# A nanobody against a WYL domain-containing protein

The target, a WYL domain-containing protein from Alphaproteobacteria: MEELICKAIQRRTRISFMYKGVRREVEPHLLGYDFRGKLTLSAWQLQGNSEEGFRNFHISEIAGIARGLIGFPRPRPGYNPNDQTIPQVVCRLGLHQVT

The starting nanobody, numbered sequentially: QVQLVESGGGLVQAGGSLRLSCAASGRTSSIADIGWFRQAPGKEREIVGAIDLELGWPYYADSVRGRVTISRDYAQNTVYLQMNSLKPEDTAVYYCAALRIDNIYGTYGPEFWDYWGQGTQVTVSS

The two are predicted to dock like this:
């Protein structure tokens, strides 16, 4: 799952998945470990259980991940590439995809 | 720089199955995704699905989800579209297309894909 999410971040593609019983459609921005060691996705939620906006998802609770057809050209307003709630970055949008 | 050739089209009865092939040649190491598109008479070209070549991660349009499978043969540089439970509305010209590794715009529509095959006709009789 980590590889798929990082690829979606790199390619700037929307993804969908089940999370806590609700199907979510999101624009993935940052994947990393939080201070409790949980692998966490910071993503802009387009469709789900509440209003549009950034949310954190523990990837251990993600099921049925699918890549969408629709991309996103740039980070959403409020994107923080140095999110201190996720101090140990695995991959993030744009600036840190060194190969 | 990249050439794509489709094959496997033809006439099939409703409920049947068909496998299309897309053979890629040339500078294929520069390609991130290979996808399948179709165009029915009087309709706009639409994506059927595609595959990320690095991860082998296929993705599909909702209209065909559950009825098609995209796979890859690494030895022959070939991508397949397996179509099952075919319906008359699946009748179209099917195209293979490719995205370059540096192209991030392909998800915005067919016009942004870099390389195209000439197409293969699929006809589903009732």
């Amino acid at each position: 799952m980590e590889e798929l999410i990082c690829k979606a971040i790199q390619r700037r593609t929307r993804i969908s998945f089940m999370y806590k019983g609700v199907r979510r459609e999101v624009e993935p921005h940052l994947l990393g470990y939080d201070f409790r060691g949980k692998l966490t996705l910071s993503a802009w939620q387009l469709q789900g259980n509440s209003e549009e906006g950034f949310r954190n998802f523990h990837i251990s609770e993600i099921a049925g991940i699918a890549r969408g057809l629709i991309g996103f050209p740039r980070p959403r307003p409020g994107y923080n590439p140095n999110d201190q709630t996720i101090p140990q970055v695995v991959c993030r949008l744009g600036l840190h995809q060194v190969t | 720089q990249v050439q794509l050739v489709e094959s496997g089209g033809g006439l099939v009865q409703a409920g049947g199955s068909l496998r299309l092939s897309c053979a890629a040649s040339g500078r294929t190491s520069s390609i991130a995704d290979i996808g399948w598109f179709r165009q029915a008479p009087g309709k706009e070209r639409e994506i059927v699905g595609a595959i990320d070549l690095e991860l082998g991660w296929p993705y599909y349009a909702d209209s065909v989800r559950g009825r098609v499978t995209i796979s890859r043969d690494y030895a022959q540089n070939t991508v397949y579209l397996q179509m099952n439970s075919l319906k008359p509305e699946d009748t179209a010209v099917y195209y293979c297309a490719a995205l370059r590794i540096d192209n991030i715009y392909g998800t915005y529509g067919p016009e942004f894909w870099d390389y195209w095959g000439q197409g293969t006709q699929v006809t589903v009789s009732s």

All structures and binding outcomes here are computer predictions, not measurements.

## The basic patch and its neighbors

The first design, D52H, replaces a CDR2 aspartate that forms a salt bridge with Lys7, on a target helix. It is predicted to bind far worse than the starting nanobody, which serves as the reference. No reliable bound structure emerges, probably because the bulkier, mostly uncharged histidine cannot complement the lysine.

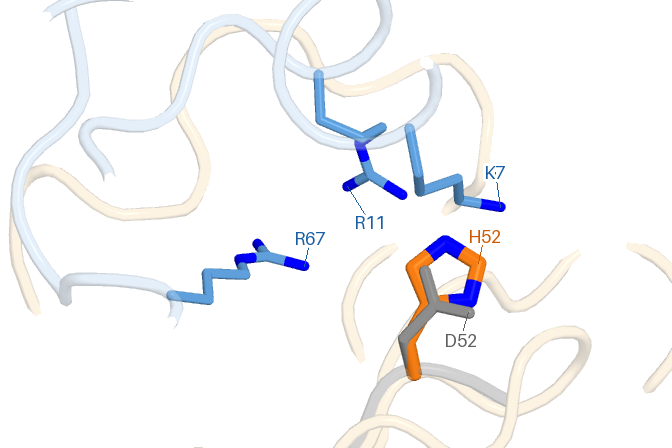
D52H laid onto the reference pose near Lys7, Arg11 and Arg67, with the old side chain gray, the new one orange and target residues blue. Dashes in these pictures mark polar contacts in a single prediction; a bond that most other predictions lack is treated as absent in the text.

In CDR1, Asp33 pairs with the target's Arg11 and Arg67. The replacement D33Y is expected to hurt greatly, and the model cannot place the binder with confidence. A large neutral ring seems a poor substitute for a carboxylate between positive charges.

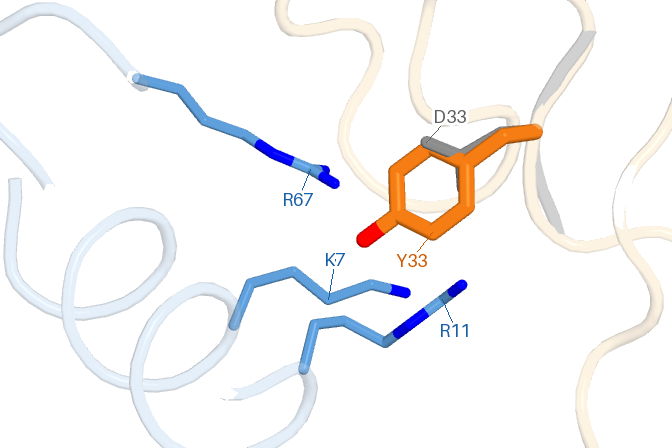
D33Y laid onto the reference pose, with target Lys7, Arg11 and Arg67.

Y59H alters a CDR2 tyrosine resting against Arg67 and Leu69 in a target loop. Binding is predicted to be severely impaired, and the pose becomes uncertain. The smaller, more polar histidine may cover the leucine and the arginine's aliphatic stem less well.

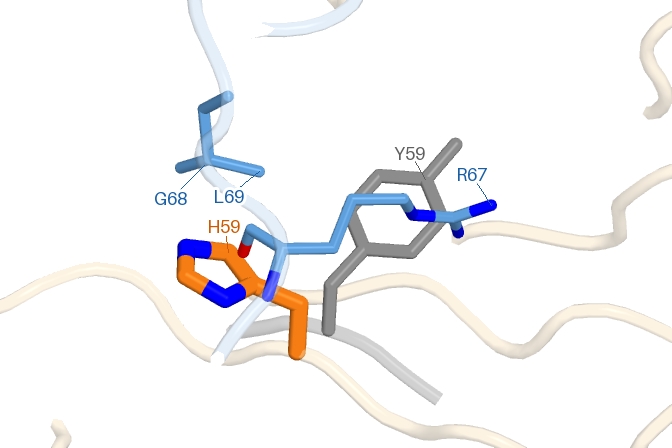
Y59H beside target Arg67, Gly68 and Leu69.

D52Q puts an amide in place of the carboxylate facing the target's Lys7. This design is much less likely to bind, by the model, and has no dependable pose. Glutamine can hydrogen bond but is longer and uncharged, so, as with histidine, a short acid appears to fit better.

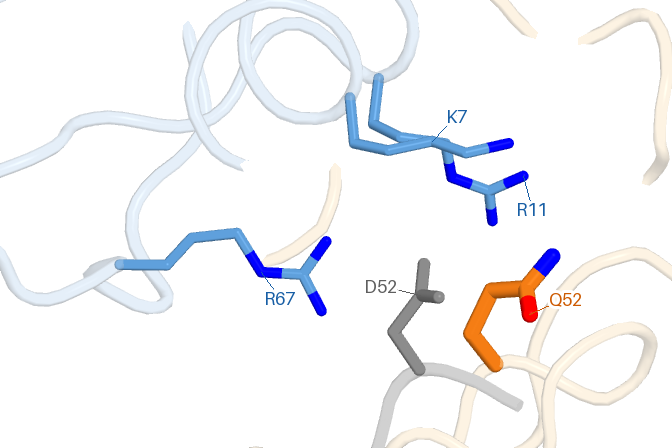
D52Q with target Lys7, Arg11 and Arg67.

## The hydrophobic surface and the rim

The next design combines W57F and T107D. Trp57 in CDR2 packs against the target's Leu4, Ala66 and Arg67, while Thr107 in CDR3 only grazes Leu69 and Gly71. The pair is predicted to be strongly deleterious, leaving no trustworthy complex. Either the smaller ring or a new charge beside a leucine could be responsible.

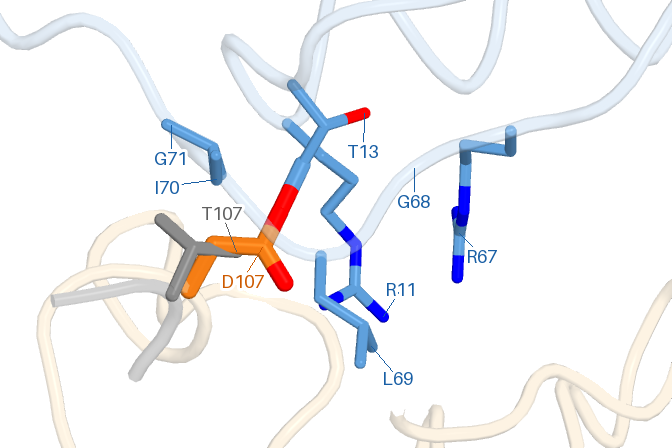
T107D near target Leu69, Ile70 and Gly71.

W57V, made alone, exchanges the same tryptophan for a small branched side chain. It is predicted to bind worse, again without a settled pose. Valine is hydrophobic but probably too short to span the target surface from Leu4 to Arg67.

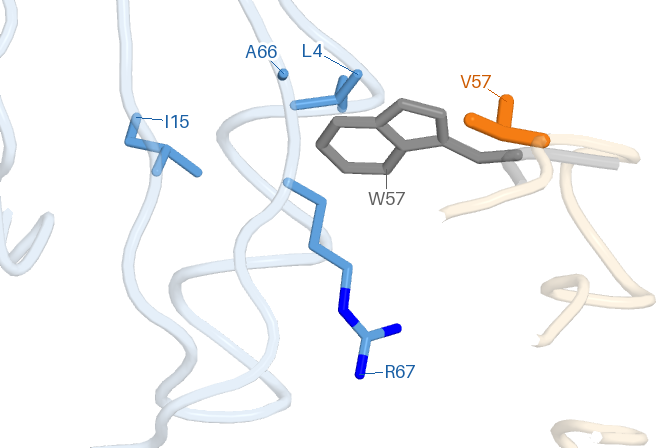
W57V with target Leu4, Ile15, Ala66 and Arg67.

E54Q and L99D come together. Glu54 in CDR2 forms a salt bridge with the target's Lys7, and Leu99 in CDR3 brushes Arg11. The design is expected to bind far worse, and its placement is unresolved. Neutralizing the glutamate may be costly, but so may introducing a charge at the base of CDR3.

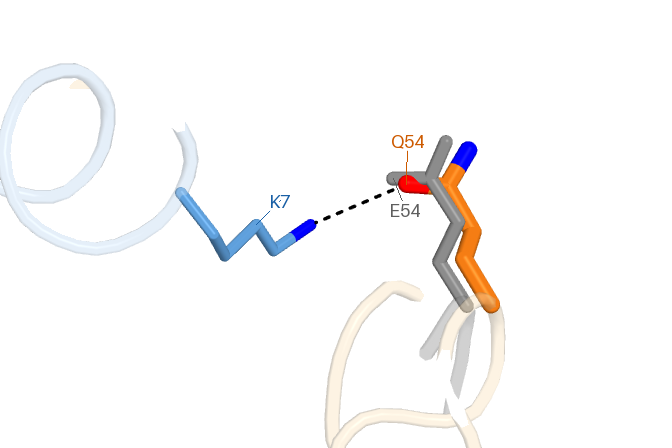
E54Q beside target Lys7.

F112R changes a CDR3 phenylalanine that has no persistent contact with the target. It is predicted to improve binding greatly and becomes the reference. The arginine itself only skims the target's Thr99. Elsewhere, target Arg11 gains a salt bridge from Asp52 and packing from Ile104 and Tyr105, while losing its backbone hydrogen bond with Asn103. The effect may therefore be indirect, through a resettling of CDR3.

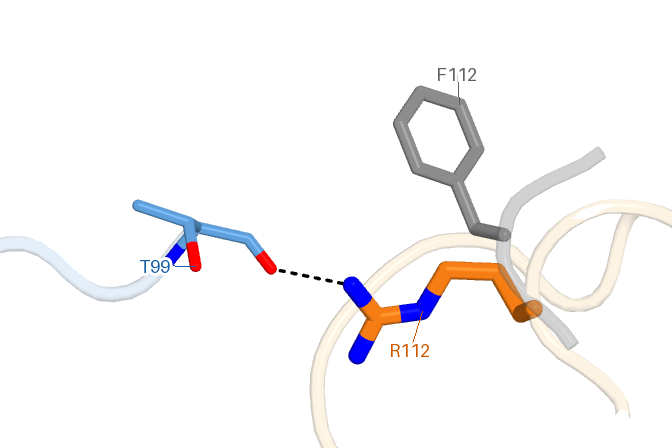
F112R with target Thr99.

## Around the target's Lys7 and Arg11

E54D shortens the acid paired with the target's Lys7, and the accompanying Y105G removes a CDR3 ring lying against Arg11 and Val98. Together they are predicted to be beneficial, and both enter the reference. Asp54 keeps the salt bridge and also packs against the lysine, while Gly105 hydrogen bonds, backbone to backbone, with target Arg11 and Phe72. The binder's Ile101 and Asn103 gain backbone hydrogen bonds to Arg11, and Ile104 reaches Val98. Asp33 loses its salt bridge to Arg11, and Asp52 those to Lys7 and Arg11. Glycine may let the loop approach more closely, although neither replacement can be credited alone.

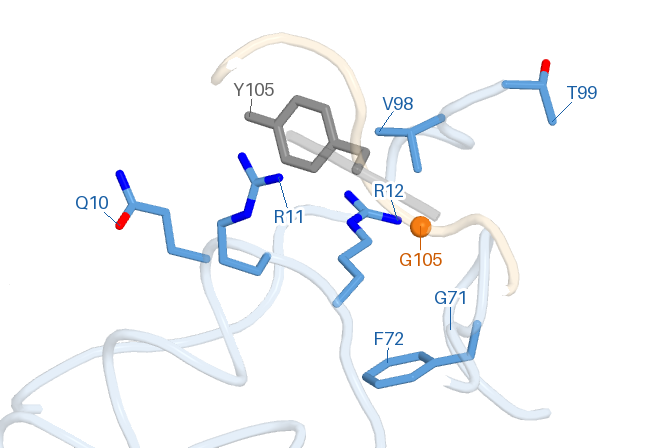
Y105G near target Arg11, Phe72 and Val98.

Ile101 in CDR3 engages the target's Arg11 through a backbone hydrogen bond. The replacement I101S is predicted to be neutral and is not retained. Serine keeps that bond, and the salt bridge from Asp52 to target Lys7 returns. The side chain at this position seems to matter little.

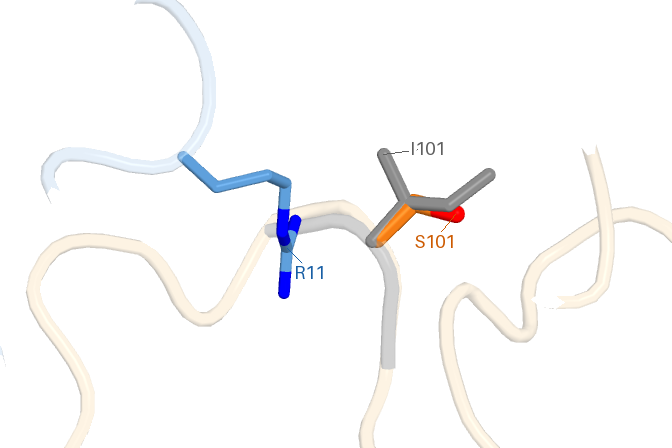
I101S beside target Arg11.

D52Y and D102Y each exchange an aspartate for tyrosine. In the reference, Asp52 packs against the target's Lys7, and Asp102 in CDR3 makes only glancing contact with Arg11. This design is predicted to bind much worse. Tyr52 lies against target Lys7, Arg11 and Arg67 and hydrogen bonds to Thr13, whereas Tyr102 hardly reaches Thr99. Asp33 and Asp54 gain salt bridges to Arg11, but backbone hydrogen bonds vanish, from Trp57 to Arg67 and from Ile101 and Asn103 to Arg11. Added bulk or lost negative charge may outweigh the new contacts.

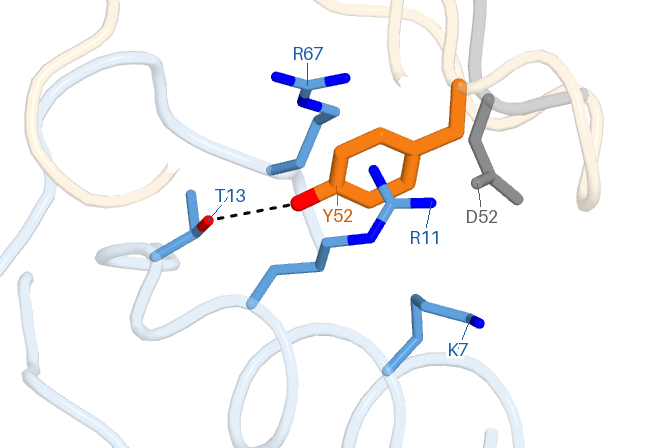
D52Y among target Lys7, Arg11, Thr13 and Arg67.

## Along the target's loop from Ile65 to Phe72

W57Y is paired with G105D. Trp57 now covers the target's Leu4, Ala8, Ile65, Ala66 and Arg67, with a backbone hydrogen bond to Arg67, and Gly105 bonds to the main chain of Arg11 and Phe72. By the model, the design is far less likely to bind, and no convincing pose is found. Tyrosine offers less surface than tryptophan, and aspartate may crowd the backbone contact; their effects cannot be separated.

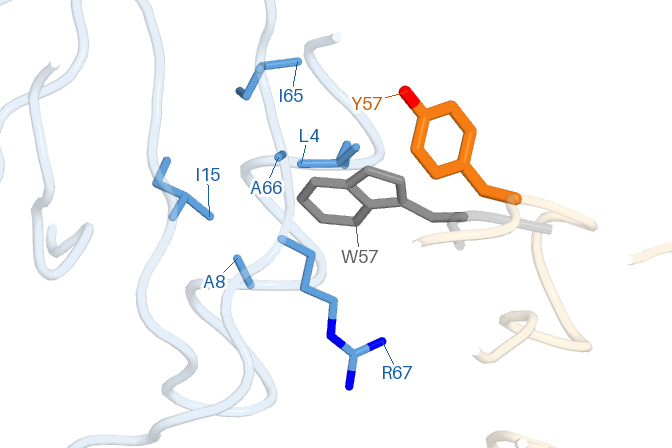
W57Y with target Leu4, Ala8, Ile65, Ala66 and Arg67.

G106S and Y108E both fall in CDR3. Gly106 lightly touches the target's Leu69 and Gly71, while Tyr108 packs against Leu69 and hydrogen bonds with it, main chain to main chain. The combination is expected to help and is carried forward as the reference. Ser106 packs against target Ile70 and hydrogen bonds to the Gly71 backbone. Glu108 still lies against Leu69, but the main-chain bond passes to Thr107. Asp52 regains its salt bridge with Lys7 and Tyr59 hydrogen bonds to Arg67, while Trp57 loses Ala8, Ile65 and its bond to Arg67. CDR3 seems to fit this loop better, though either replacement could be the cause.

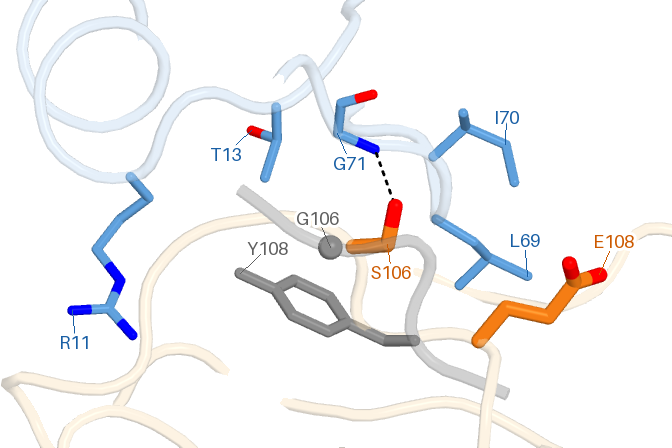
G106S and Y108E alongside target Leu69, Ile70 and Gly71.

## The edges of the interface

Leu55 in CDR2 sits against Glu3, Leu4 and Lys7 of the target helix. Enlarging it, in L55W, is predicted to impair binding. The tryptophan touches only Glu3. Asp52 loses its salt bridge to Lys7, Asp54 its packing on that lysine, and Tyr59 its hydrogen bond to Arg67. The indole is probably too large for the site and displaces CDR2.

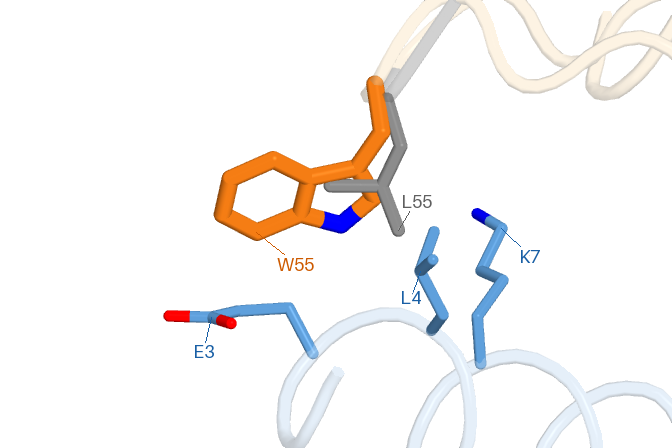
L55W with target Glu3, Leu4 and Lys7.

S106K replaces the serine that contacts the target's Ile70 and the backbone of Gly71. The change is predicted to be deleterious. Lysine only grazes Gly71, and neighboring Thr107 loses its main-chain bond with target Leu69. A long, charged side chain apparently cannot reproduce the hydroxyl's short-range hydrogen bond.

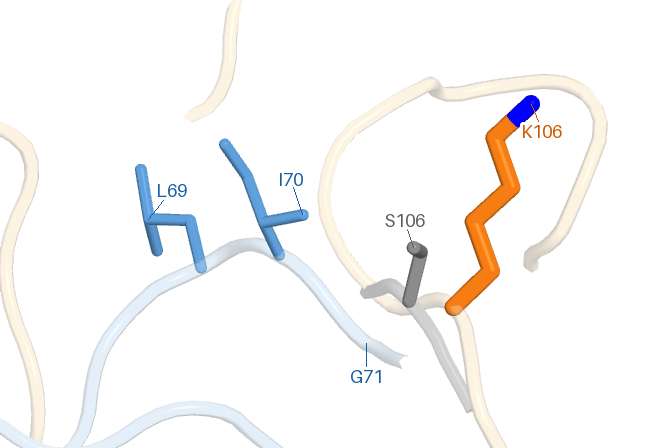
S106K near target Leu69, Ile70 and Gly71.

D54E lengthens the acid that packs and pairs with the target's Lys7, while N103L alters a CDR3 residue with a backbone hydrogen bond to Arg11. The design is predicted to bind worse. Glu54 keeps the salt bridge without the packing, and Leu103 keeps the backbone bond. Asp33 and Asp52 gain salt bridges to Arg11, but Ile101 loses its bond to that arginine, Tyr59 its bond to Arg67, and Asp52 its packing on Lys7. The fit may be looser, through either replacement.

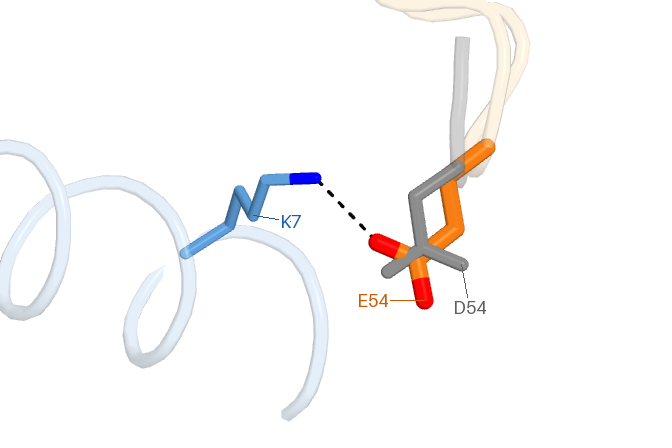
D54E beside target Lys7.

## The interface as a whole

The best design carries E54D, Y105G, G106S, Y108E and F112R. It has a confidently modelled interface and is predicted to bind far better than the starting nanobody.

Its sequence: QVQLVESGGGLVQAGGSLRLSCAASGRTSSIADIGWFRQAPGKEREIVGAIDLDLGWPYYADSVRGRVTISRDYAQNTVYLQMNSLKPEDTAVYYCAALRIDNIGSTEGPERWDYWGQGTQVTVSS

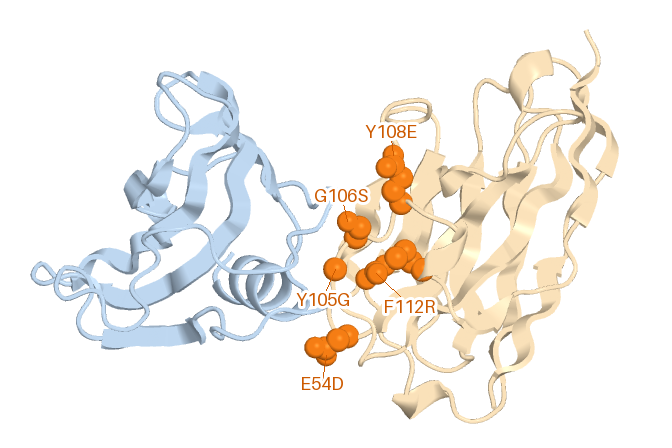
The final complex, with the target pale blue, the binder pale orange and side chains that differ from the start as orange spheres.

The predictions favor short acids facing the target's basic patch: Asp33 against Arg67, and Asp52 and Asp54 against Lys7. The preference at position 54 is less certain, since it never changes alone. Beside these, they favor matched nonpolar surfaces: Leu55 on the target helix, Trp57 across Leu4, Ala66 and Arg67, and Tyr59 on Arg67 and Leu69. Framework Ile47, never varied, also covers Leu69.

In CDR3, the predictions favor close backbone contact. The binder's Arg100, Ile101, Asn103 and Gly105 make backbone hydrogen bonds with target Arg11, and Ile104 packs against Arg11, Arg12 and Val98. Small residues at 105 and 106 appear to suit this arrangement, with Ser106, Thr107 and Glu108 following the target from Leu69 to Gly71. Arg112, the only replacement predicted to help on its own, ends up hydrogen bonded to the backbone of target Thr99.

The model disfavors neutral, larger residues at binder positions 33 and 52, smaller side chains at 57 and 59, tryptophan at 55 and lysine at 106. Extra salt bridges to the target's Arg11 are no guarantee of better predicted binding, particularly when backbone hydrogen bonds are lost in exchange.